Researcher: The target is a DUF4154 domain-containing protein from Sphingomonadaceae, and the binder is a 73-residue minibinder.
Target sequence: MNLLHWFLKMGMATAVLAVLLAQPLHAQSSRSNGLKAAIIYNVLRFVSFPEGSNSGSLNLCVARRMSATREVAALNRKLVGKRPIEVRYIDPGVSDLSGCHVAYVGSSTPAQIGRIRQRGLLLIGDDHDFIRAGGAIGLVKFGNQIRFEVNAGSARQSGIAISSKLLRLASRVKQ
Starting design: DEDPSDFLVSMIEYILENVSNISERSERKLRRLKAYIEAHGDDDDDDDDDDEESSPAARALLNLIQELAEAPD

Modelled complex:
Amino acid sequence: MNLLHWFLKMGMATAVLAVLLAQPLHAQSSRSNGLKAAIIYNVLRFVSFPEGSNSGSLNLCVARRMSATREVAALNRKLVGKRPIEVRYIDPGVSDLSGCHVAYVGSSTPAQIGRIRQRGLLLIGDDHDFIRAGGAIGLVKFGNQIRFEVNAGSARQSGIAISSKLLRLASRVKQ
Amino acid sequence: DEDPSDFLVSMIEYILENVSNISERSERKLRRLKAYIEAHGDDDDDDDDDDEESSPAARALLNLIQELAEAPD
């Protein structure tokens, strides 16, 4: 094996390593989406739904074609207490959320979210203004970090109680 | 009702079972943290409401979540 062959192999190895180092963004985004699903699942264990919305399956409406749609939909059939999660798909940006206990809208926040007054509905979204717009739970990505934010006032308006222990985990709480 | 330590353990279990592309190192950190919480609960908190601080276990999990989100592959 001559020196030229050795240098060519070293050059190829260096280029492959550089490509591998440049790919973390895709892996980080996919892992981020899984972590969002983990947060959503565990948030649901620390909220209380009002009477009329606190028994039977827990209807989780998931917006189609969001980056985390698949990972959030994978919560289907997991238990929150005695309640199995039942995933239902909704169109991005839809404001008719009847039949939902939880709606994950991703980055497609309904234009009239601040006017949605459905009792027993927990609104979860990814837009960085989500809780200011009237959503209850924000899962906001800043660079590679996930920020968990809560609008406790919005949740109370829907009759949903959020544990104080959960509120202390939030990076931001709007009362 | 749900215990705050149950929240943390449930989150770790979910991550270990369902989140793809977790390194062996990160998996070991998550399992050690889970074992710690199961052994000690969330009794490391201040005895009063600490309005700006999470428990040490909660902070450790939040740090691991950010580490997972930022890690290459």
How does the starting design sit?

Modeller: Its first helix lies along a largely helical face of the target. Binder Phe7, Met11 and Tyr14 point into a greasy strip that includes target Ala38, Ile39 and Phe46. Its third helix runs past target Asn144 and Gln145, beside a strand, and its tail reaches target Arg31. At the front, binder Glu2 pairs with target Arg45. Poses and binding changes alike come from a structure prediction model and its view of the interface; nothing here is measured in a lab. A mutant becomes the new reference only if it is a better predicted binder.

Researcher: Start with a double mutant: Pro4 to Ser, at the start of helix 1, and Val19 to Ile, in the loop after it.

Modeller: It is a poorer predicted binder, so the reference stays. Pro4 rests on target Lys165, and Val19 on Arg31 and Gly34. The mutant has no reliable predicted pose, so there are no new contacts to compare, and the pair can't be separated here.

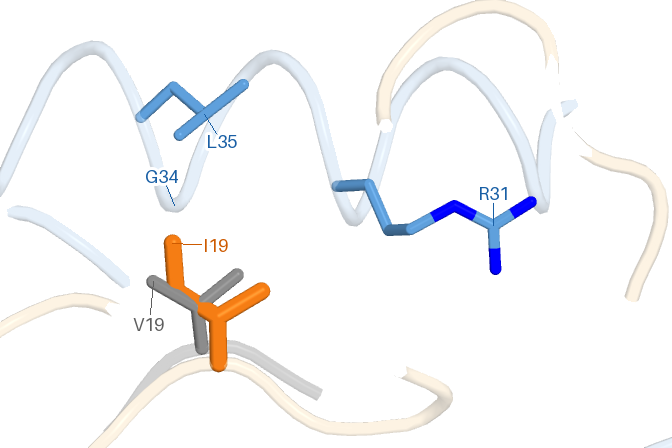
Val19 to Ile near target Arg31, Gly34 and Leu35; the old side chain is gray, the new one orange and the target blue. Each close-up shows one of several predicted models, with close polar atoms joined by dashes; the text follows the consensus of the predictions, so the two can differ.

Researcher: Now Asp49 to Glu, in the long acidic loop, with Gln66 to Leu, on helix 3.

Modeller: That mutant is also a poorer predicted binder, and the reference holds. Asp49 has no steady contact to lose. Gln66 lies against target Gln145, and its side chain hydrogen-bonds to the backbone of Ile146. Leu can't make that bond, which may be the cost, though again the pose is too uncertain to read.

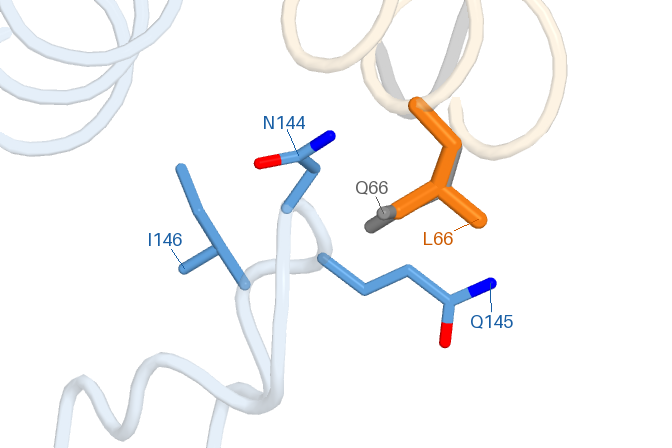
Gln66 to Leu, laid onto the earlier design's pose, near target Asn144, Gln145 and Ile146.

Researcher: What about Ser54 to Thr, in the loop before helix 3, and Ala58 to Phe, on that helix?

Modeller: A poorer predicted binder; neither edit is kept. The Ser54 side chain hydrogen-bonds to the backbone of target Arg168, while Ala58 only grazes Leu169. Phe is far bulkier than Ala and may not fit there, but without a dependable pose that remains a guess.

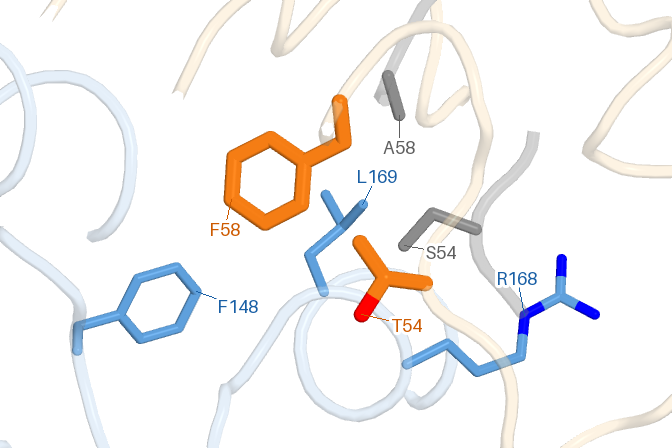
Ala58 to Phe and Ser54 to Thr near target Phe148, Arg168 and Leu169.

Researcher: Further along helix 3, take Leu62 to Tyr together with Gln66 to Glu.

Modeller: This double mutant is a better predicted binder and becomes the reference. Leu62 has only a marginal contact with target Leu169. Tyr62 lies against Arg147, and its side chain hydrogen-bonds to the backbone of Leu169. Glu66 gives up Gln66's bond to Ile146 but touches Asn144 and hydrogen-bonds to Gln145. Tyr offers both a ring and a hydroxyl where Leu has neither, a plausible part of the gain, but the edits' shares are unknown.

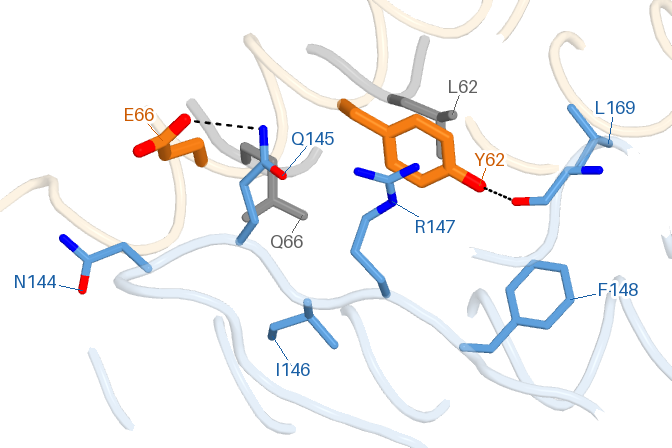
Gln66 to Glu and Leu62 to Tyr near target Asn144, Gln145, Ile146, Arg147, Phe148 and Leu169.

Researcher: On helix 1, try Ser10 to Gly with Tyr14 to Phe.

Modeller: As a predicted binder it is about level with the reference, which stays. Phe14 keeps every contact of Tyr14: target Ala37, Ala38, Tyr41, Leu75 and Lys78. Ser10 hydrogen-bonds to Asn42, and Gly10 still reaches Asn42 through its own backbone. The ring seems to matter more than the hydroxyl at position 14.

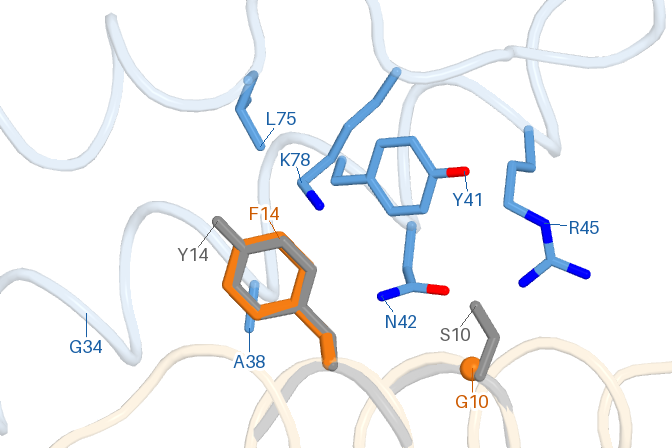
Tyr14 to Phe and Ser10 to Gly near target Gly34, Ala38, Tyr41, Asn42, Arg45, Leu75 and Lys78.

Researcher: And Leu68 to Arg, near the end of helix 3?

Modeller: The mutant is a poorer predicted binder and is set aside. Leu68 covers target Leu35, and its backbone hydrogen-bonds to Arg31. Arg68 keeps the backbone bond but loses Leu35. Nearby, Glu70 lets go of Asn144 and Ala71 of Arg31, while Ile65 picks up Ile146. A likely reason is that a charged side chain suits greasy Leu35 badly and sits close to the like charge of Arg31.

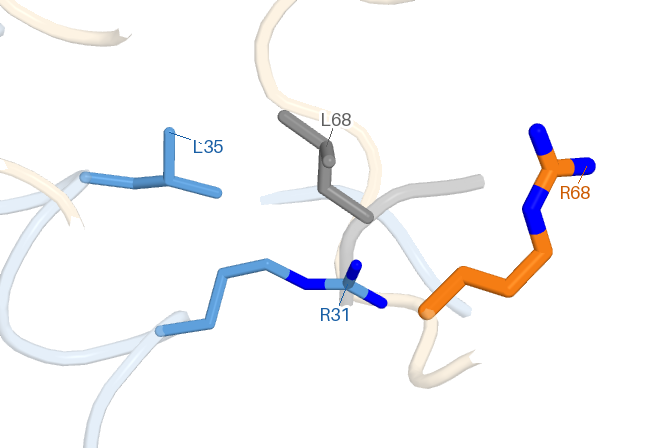
Leu68 to Arg near target Arg31 and Leu35.

Researcher: Met11 to Asn, mid-helix 1?

Modeller: It is a far poorer predicted binder; Met11 remains. Met11 nestles against target Ala38, Ile39 and Asn42. With Asn there, the model no longer places the binder with confidence. Asn is shorter and polar, so it probably can't fill this mostly greasy spot.

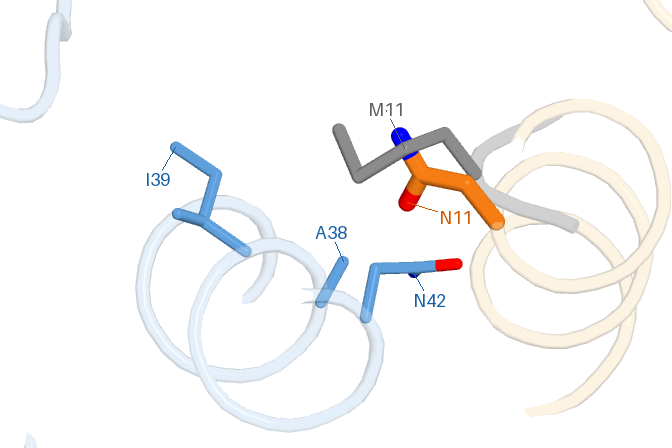
Met11 to Asn near target Ala38, Ile39 and Asn42.

Researcher: At the front end, consider Glu2 to Pro and Asp3 to Ser.

Modeller: Together they give a better predicted binder, and both are carried forward. In the reference, Glu2 no longer pairs with Arg45 and merely brushes target Phe46 and Lys165. Pro2 sits firmly on Phe46; Ser3, like Asp3, makes only light contact. Nonpolar Pro probably suits the aromatic ring better than charged Glu, though Ser3's share can't be ruled out.

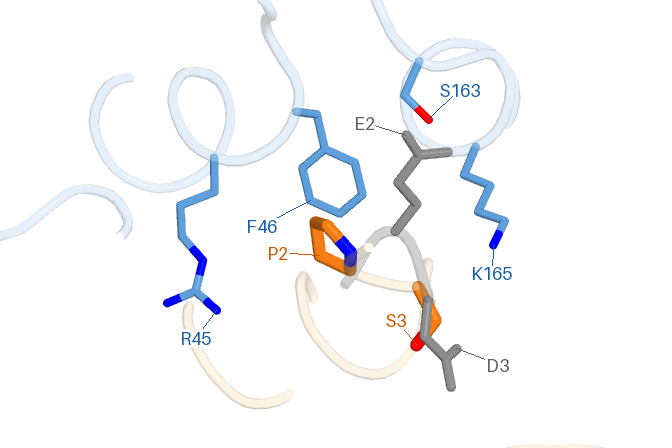
Glu2 to Pro and Asp3 to Ser near target Arg45, Phe46, Ser163 and Lys165.

Researcher: Next, Pro4 to Met, paired with Asp73 to Tyr at the very tail.

Modeller: A far poorer predicted binder, so neither edit stays. Met4 keeps Pro4's contacts with target Lys165 and Leu169. Tyr73 loses Asp73's salt bridge to Arg31, and Phe7 slips off Val43 and Phe148. Losing the opposite charge beside Arg31 may contribute, but the edits are not separated.

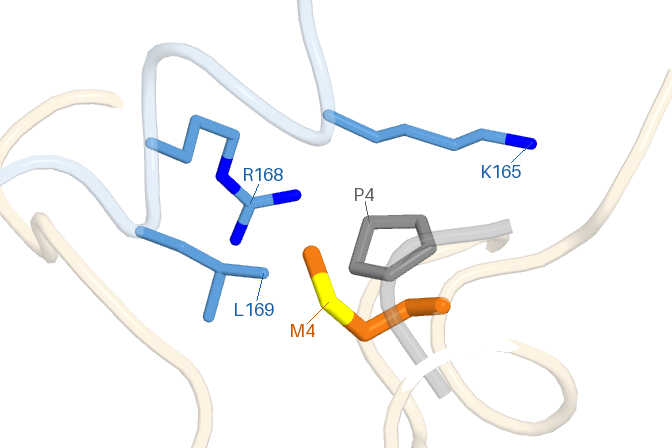
Pro4 to Met near target Lys165, Arg168 and Leu169.

Researcher: Glu70 to Ala, at the end of helix 3?

Modeller: This mutant is a better predicted binder and the new reference. Both residues touch target Asn144, and the backbone hydrogen bond from Glu70 to Gln28 disappears. The contacts therefore don't explain the gain. One possibility is that Glu70's charge, with no positive partner here, is better removed.

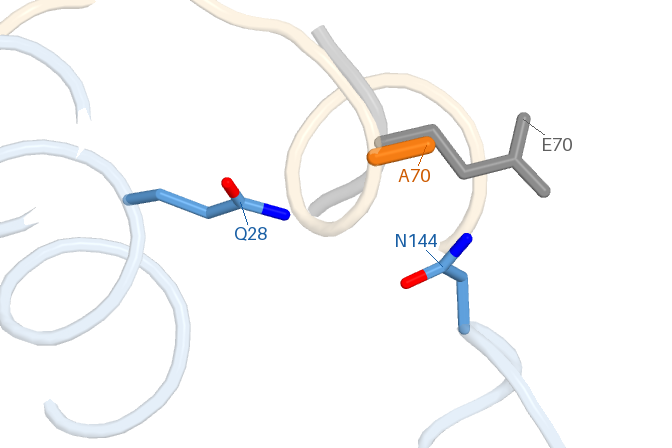
Glu70 to Ala near target Gln28 and Asn144.

Researcher: Its neighbour, Ala69 to Gln?

Modeller: A poorer predicted binder; Ala69 stays. Ala69 touches target Asn144, and its backbone hydrogen-bonds to Gln28. Gln69 keeps both and adds contacts with Arg31, Ser32 and Leu35, including a side-chain bond to the backbone of Ser32. Yet Leu68 loses Leu35. The longer side chain may crowd out its greasy neighbour, so more contacts need not mean a better interface.

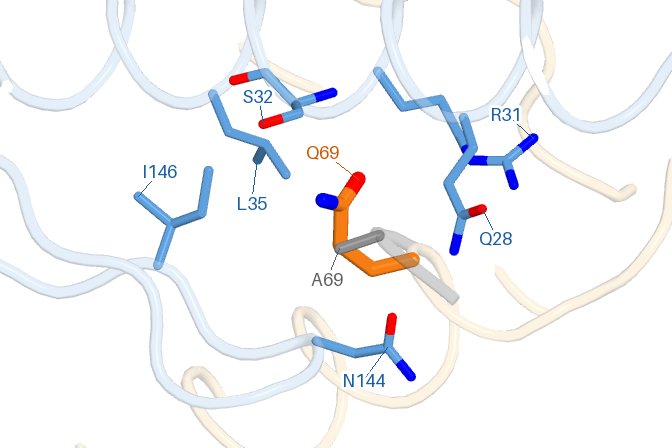
Ala69 to Gln near target Gln28, Arg31, Ser32, Leu35, Asn144 and Ile146.

Researcher: Val19 to Ile, this time alone?

Modeller: No real change as a predicted binder, and the reference keeps Val19. Both side chains rest on target Arg31 and Gly34. Ile is just slightly larger and equally greasy, which fits the level result.

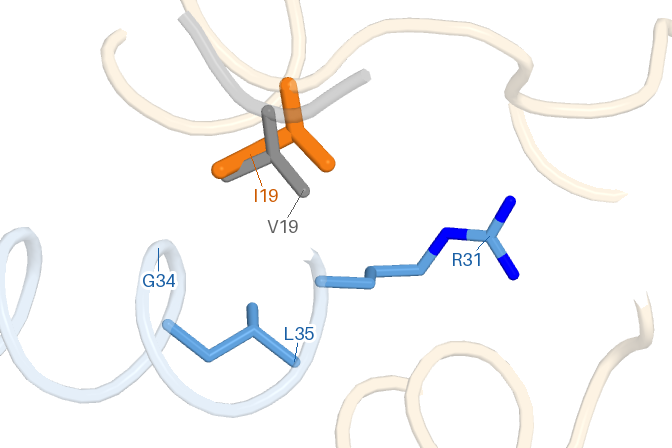
Val19 to Ile near target Arg31, Gly34 and Leu35.

Researcher: Ala69 to Gly?

Modeller: The mutant is a far poorer predicted binder and is dropped. Gly69 only skims target Gln28 and Asn144, where Ala69 holds both. Leu68 also loses Leu35, and Asn18 its hydrogen bond to Lys78; Glu66 gains one to Gln145. Gly has no side chain and tends to loosen helices, a likely cause.

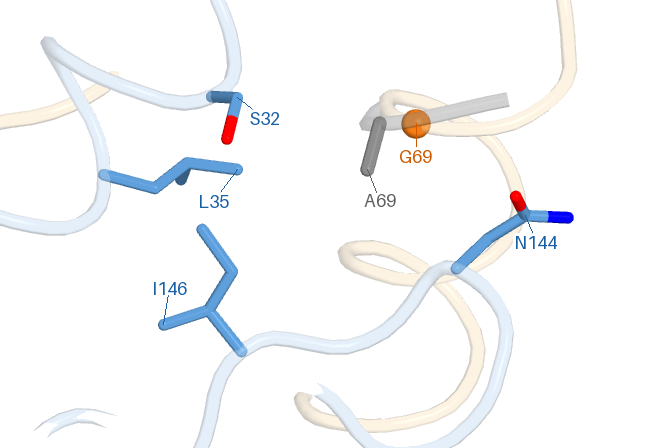
Ala69 to Gly near target Ser32, Leu35, Asn144 and Ile146.

Researcher: Ala69 to Gln with Asp73 to Gln?

Modeller: It is a poorer predicted binder, and the reference is unchanged. Gln69 again reaches target Ser32 and Leu35 while Leu68 loses Leu35, and here the backbone bond to Gln28 goes too. Uncharged Gln73 can't keep the salt bridge to Arg31. Since Ala69 to Gln is poorer by itself, the extra effect of Gln73 is unclear.

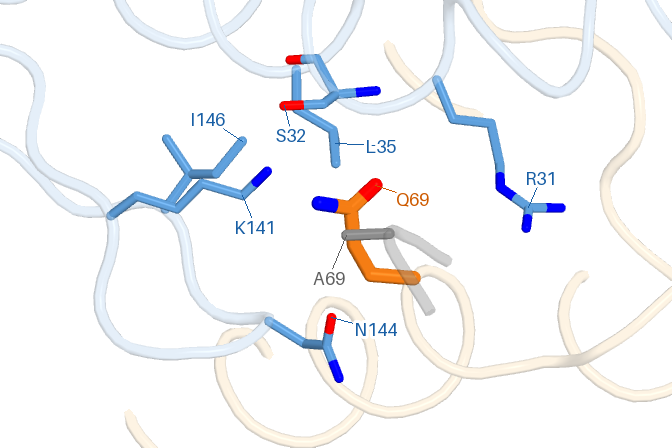
Ala69 to Gln near target Arg31, Ser32, Leu35, Lys141, Asn144 and Ile146.

Researcher: Ala69 to Gln with Pro4 to Ser?

Modeller: Again a poorer predicted binder, with nothing carried over. Gln69 crosses to Ser32 and Leu35, and Leu68 loses Leu35 once more. Ser4 has a weaker hold on target Lys165 and Leu169 than Pro4. The Gln69 edit may account for the result, as it does harm alone.

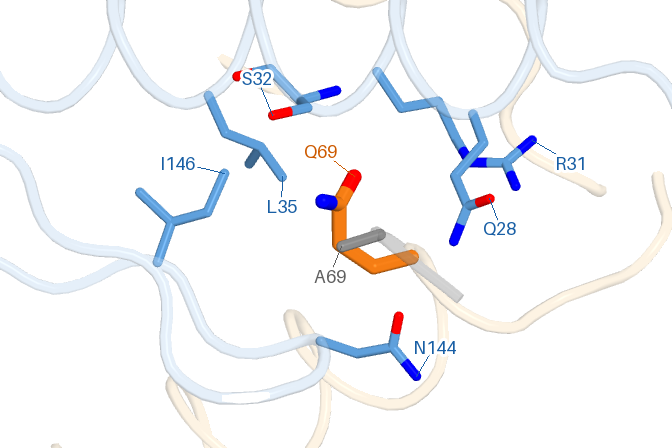
Ala69 to Gln near target Gln28, Arg31, Ser32, Leu35, Asn144 and Ile146.

Researcher: Glu66 to Asn?

Modeller: A far poorer predicted binder; Glu66 stays. Glu66 touches target Asn144 and Gln145. Asn66 keeps Gln145 and gains a side-chain bond to the backbone of Ile146, but loses Asn144. Asn is both shorter and uncharged, and either could matter; the contacts alone hardly explain so large a drop.

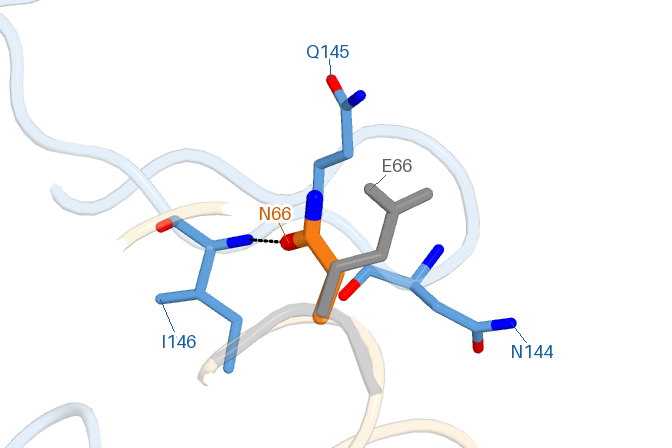
Glu66 to Asn near target Asn144, Gln145 and Ile146.

Researcher: Pro4 to Ser with Ser10 to Gly?

Modeller: About the same as a predicted binder, so the reference stands. Ser4 stays on target Leu169, and its side chain hydrogen-bonds to the backbone of Lys165. Gly10 loses Ser10's bond to Arg45 but reaches Asn42 through its backbone. The replacement contacts may offset what is lost.

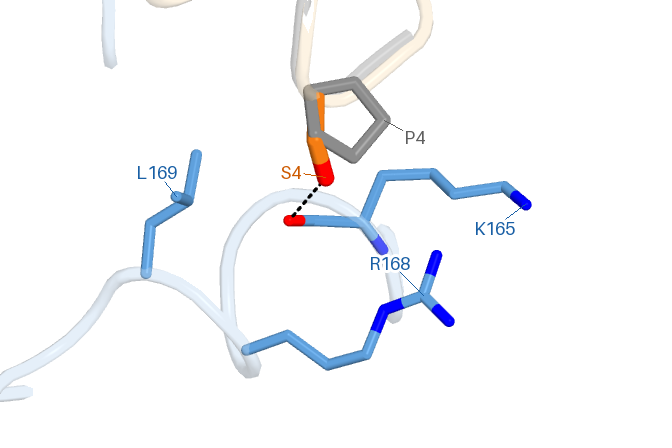
Pro4 to Ser near target Lys165, Arg168 and Leu169.

Researcher: Which design is the overall best, and what does it teach?

Modeller: The best is the reference carrying Pro2, Ser3, Tyr62, Glu66 and Ala70, a far better predicted binder than the starting design.
Final design: DPSPSDFLVSMIEYILENVSNISERSERKLRRLKAYIEAHGDDDDDDDDDDEESSPAARALYNLIEELAAAPD

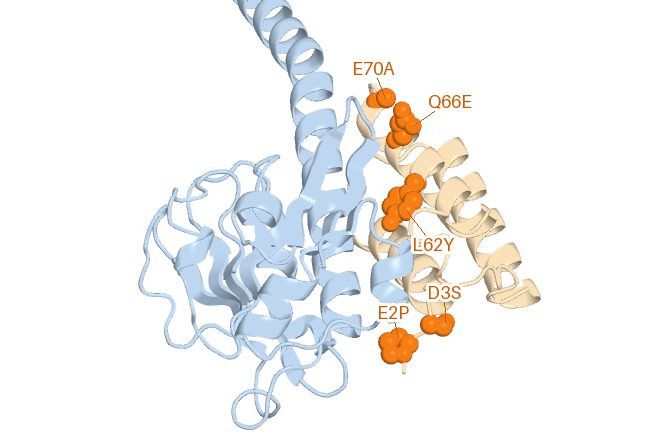
The whole final complex, target pale blue and binder pale orange, with the side chains that differ from the start as orange spheres.

Researcher: So what does this target want from a binder?

Modeller: The predictions favor a greasy first helix. Met11 should stay nonpolar, and position 14 wants an aromatic ring, with Phe apparently as good as Tyr. Phe7 spans Asn42, Phe46 and Leu169, among others, but is never edited, so its importance is only inferred. Val or Ile serves at position 19.

On the third helix, small differences count. Position 69 wants Ala: Gly is too little, and Gln is too much despite its added contacts. Leu68 should stay greasy against Leu35. Glu66 is clearly favored over Asn, while its advantage over Gln is seen only together with Tyr62. Ala is favored over Glu at position 70.

At the ends, Pro2 on Phe46 looks useful, though it arrives with Ser3. Keeping Asp73 opposite Arg31 is sensible but unproven, since both of its replacements come with other edits. Positions 4 and 10 look more forgiving: Ser4 and Gly10 together cost nothing noticeable in the final design. Above all, avoid polar side chains in the greasy strip, positive charge beside Arg31, and bulk where the third helix packs closely.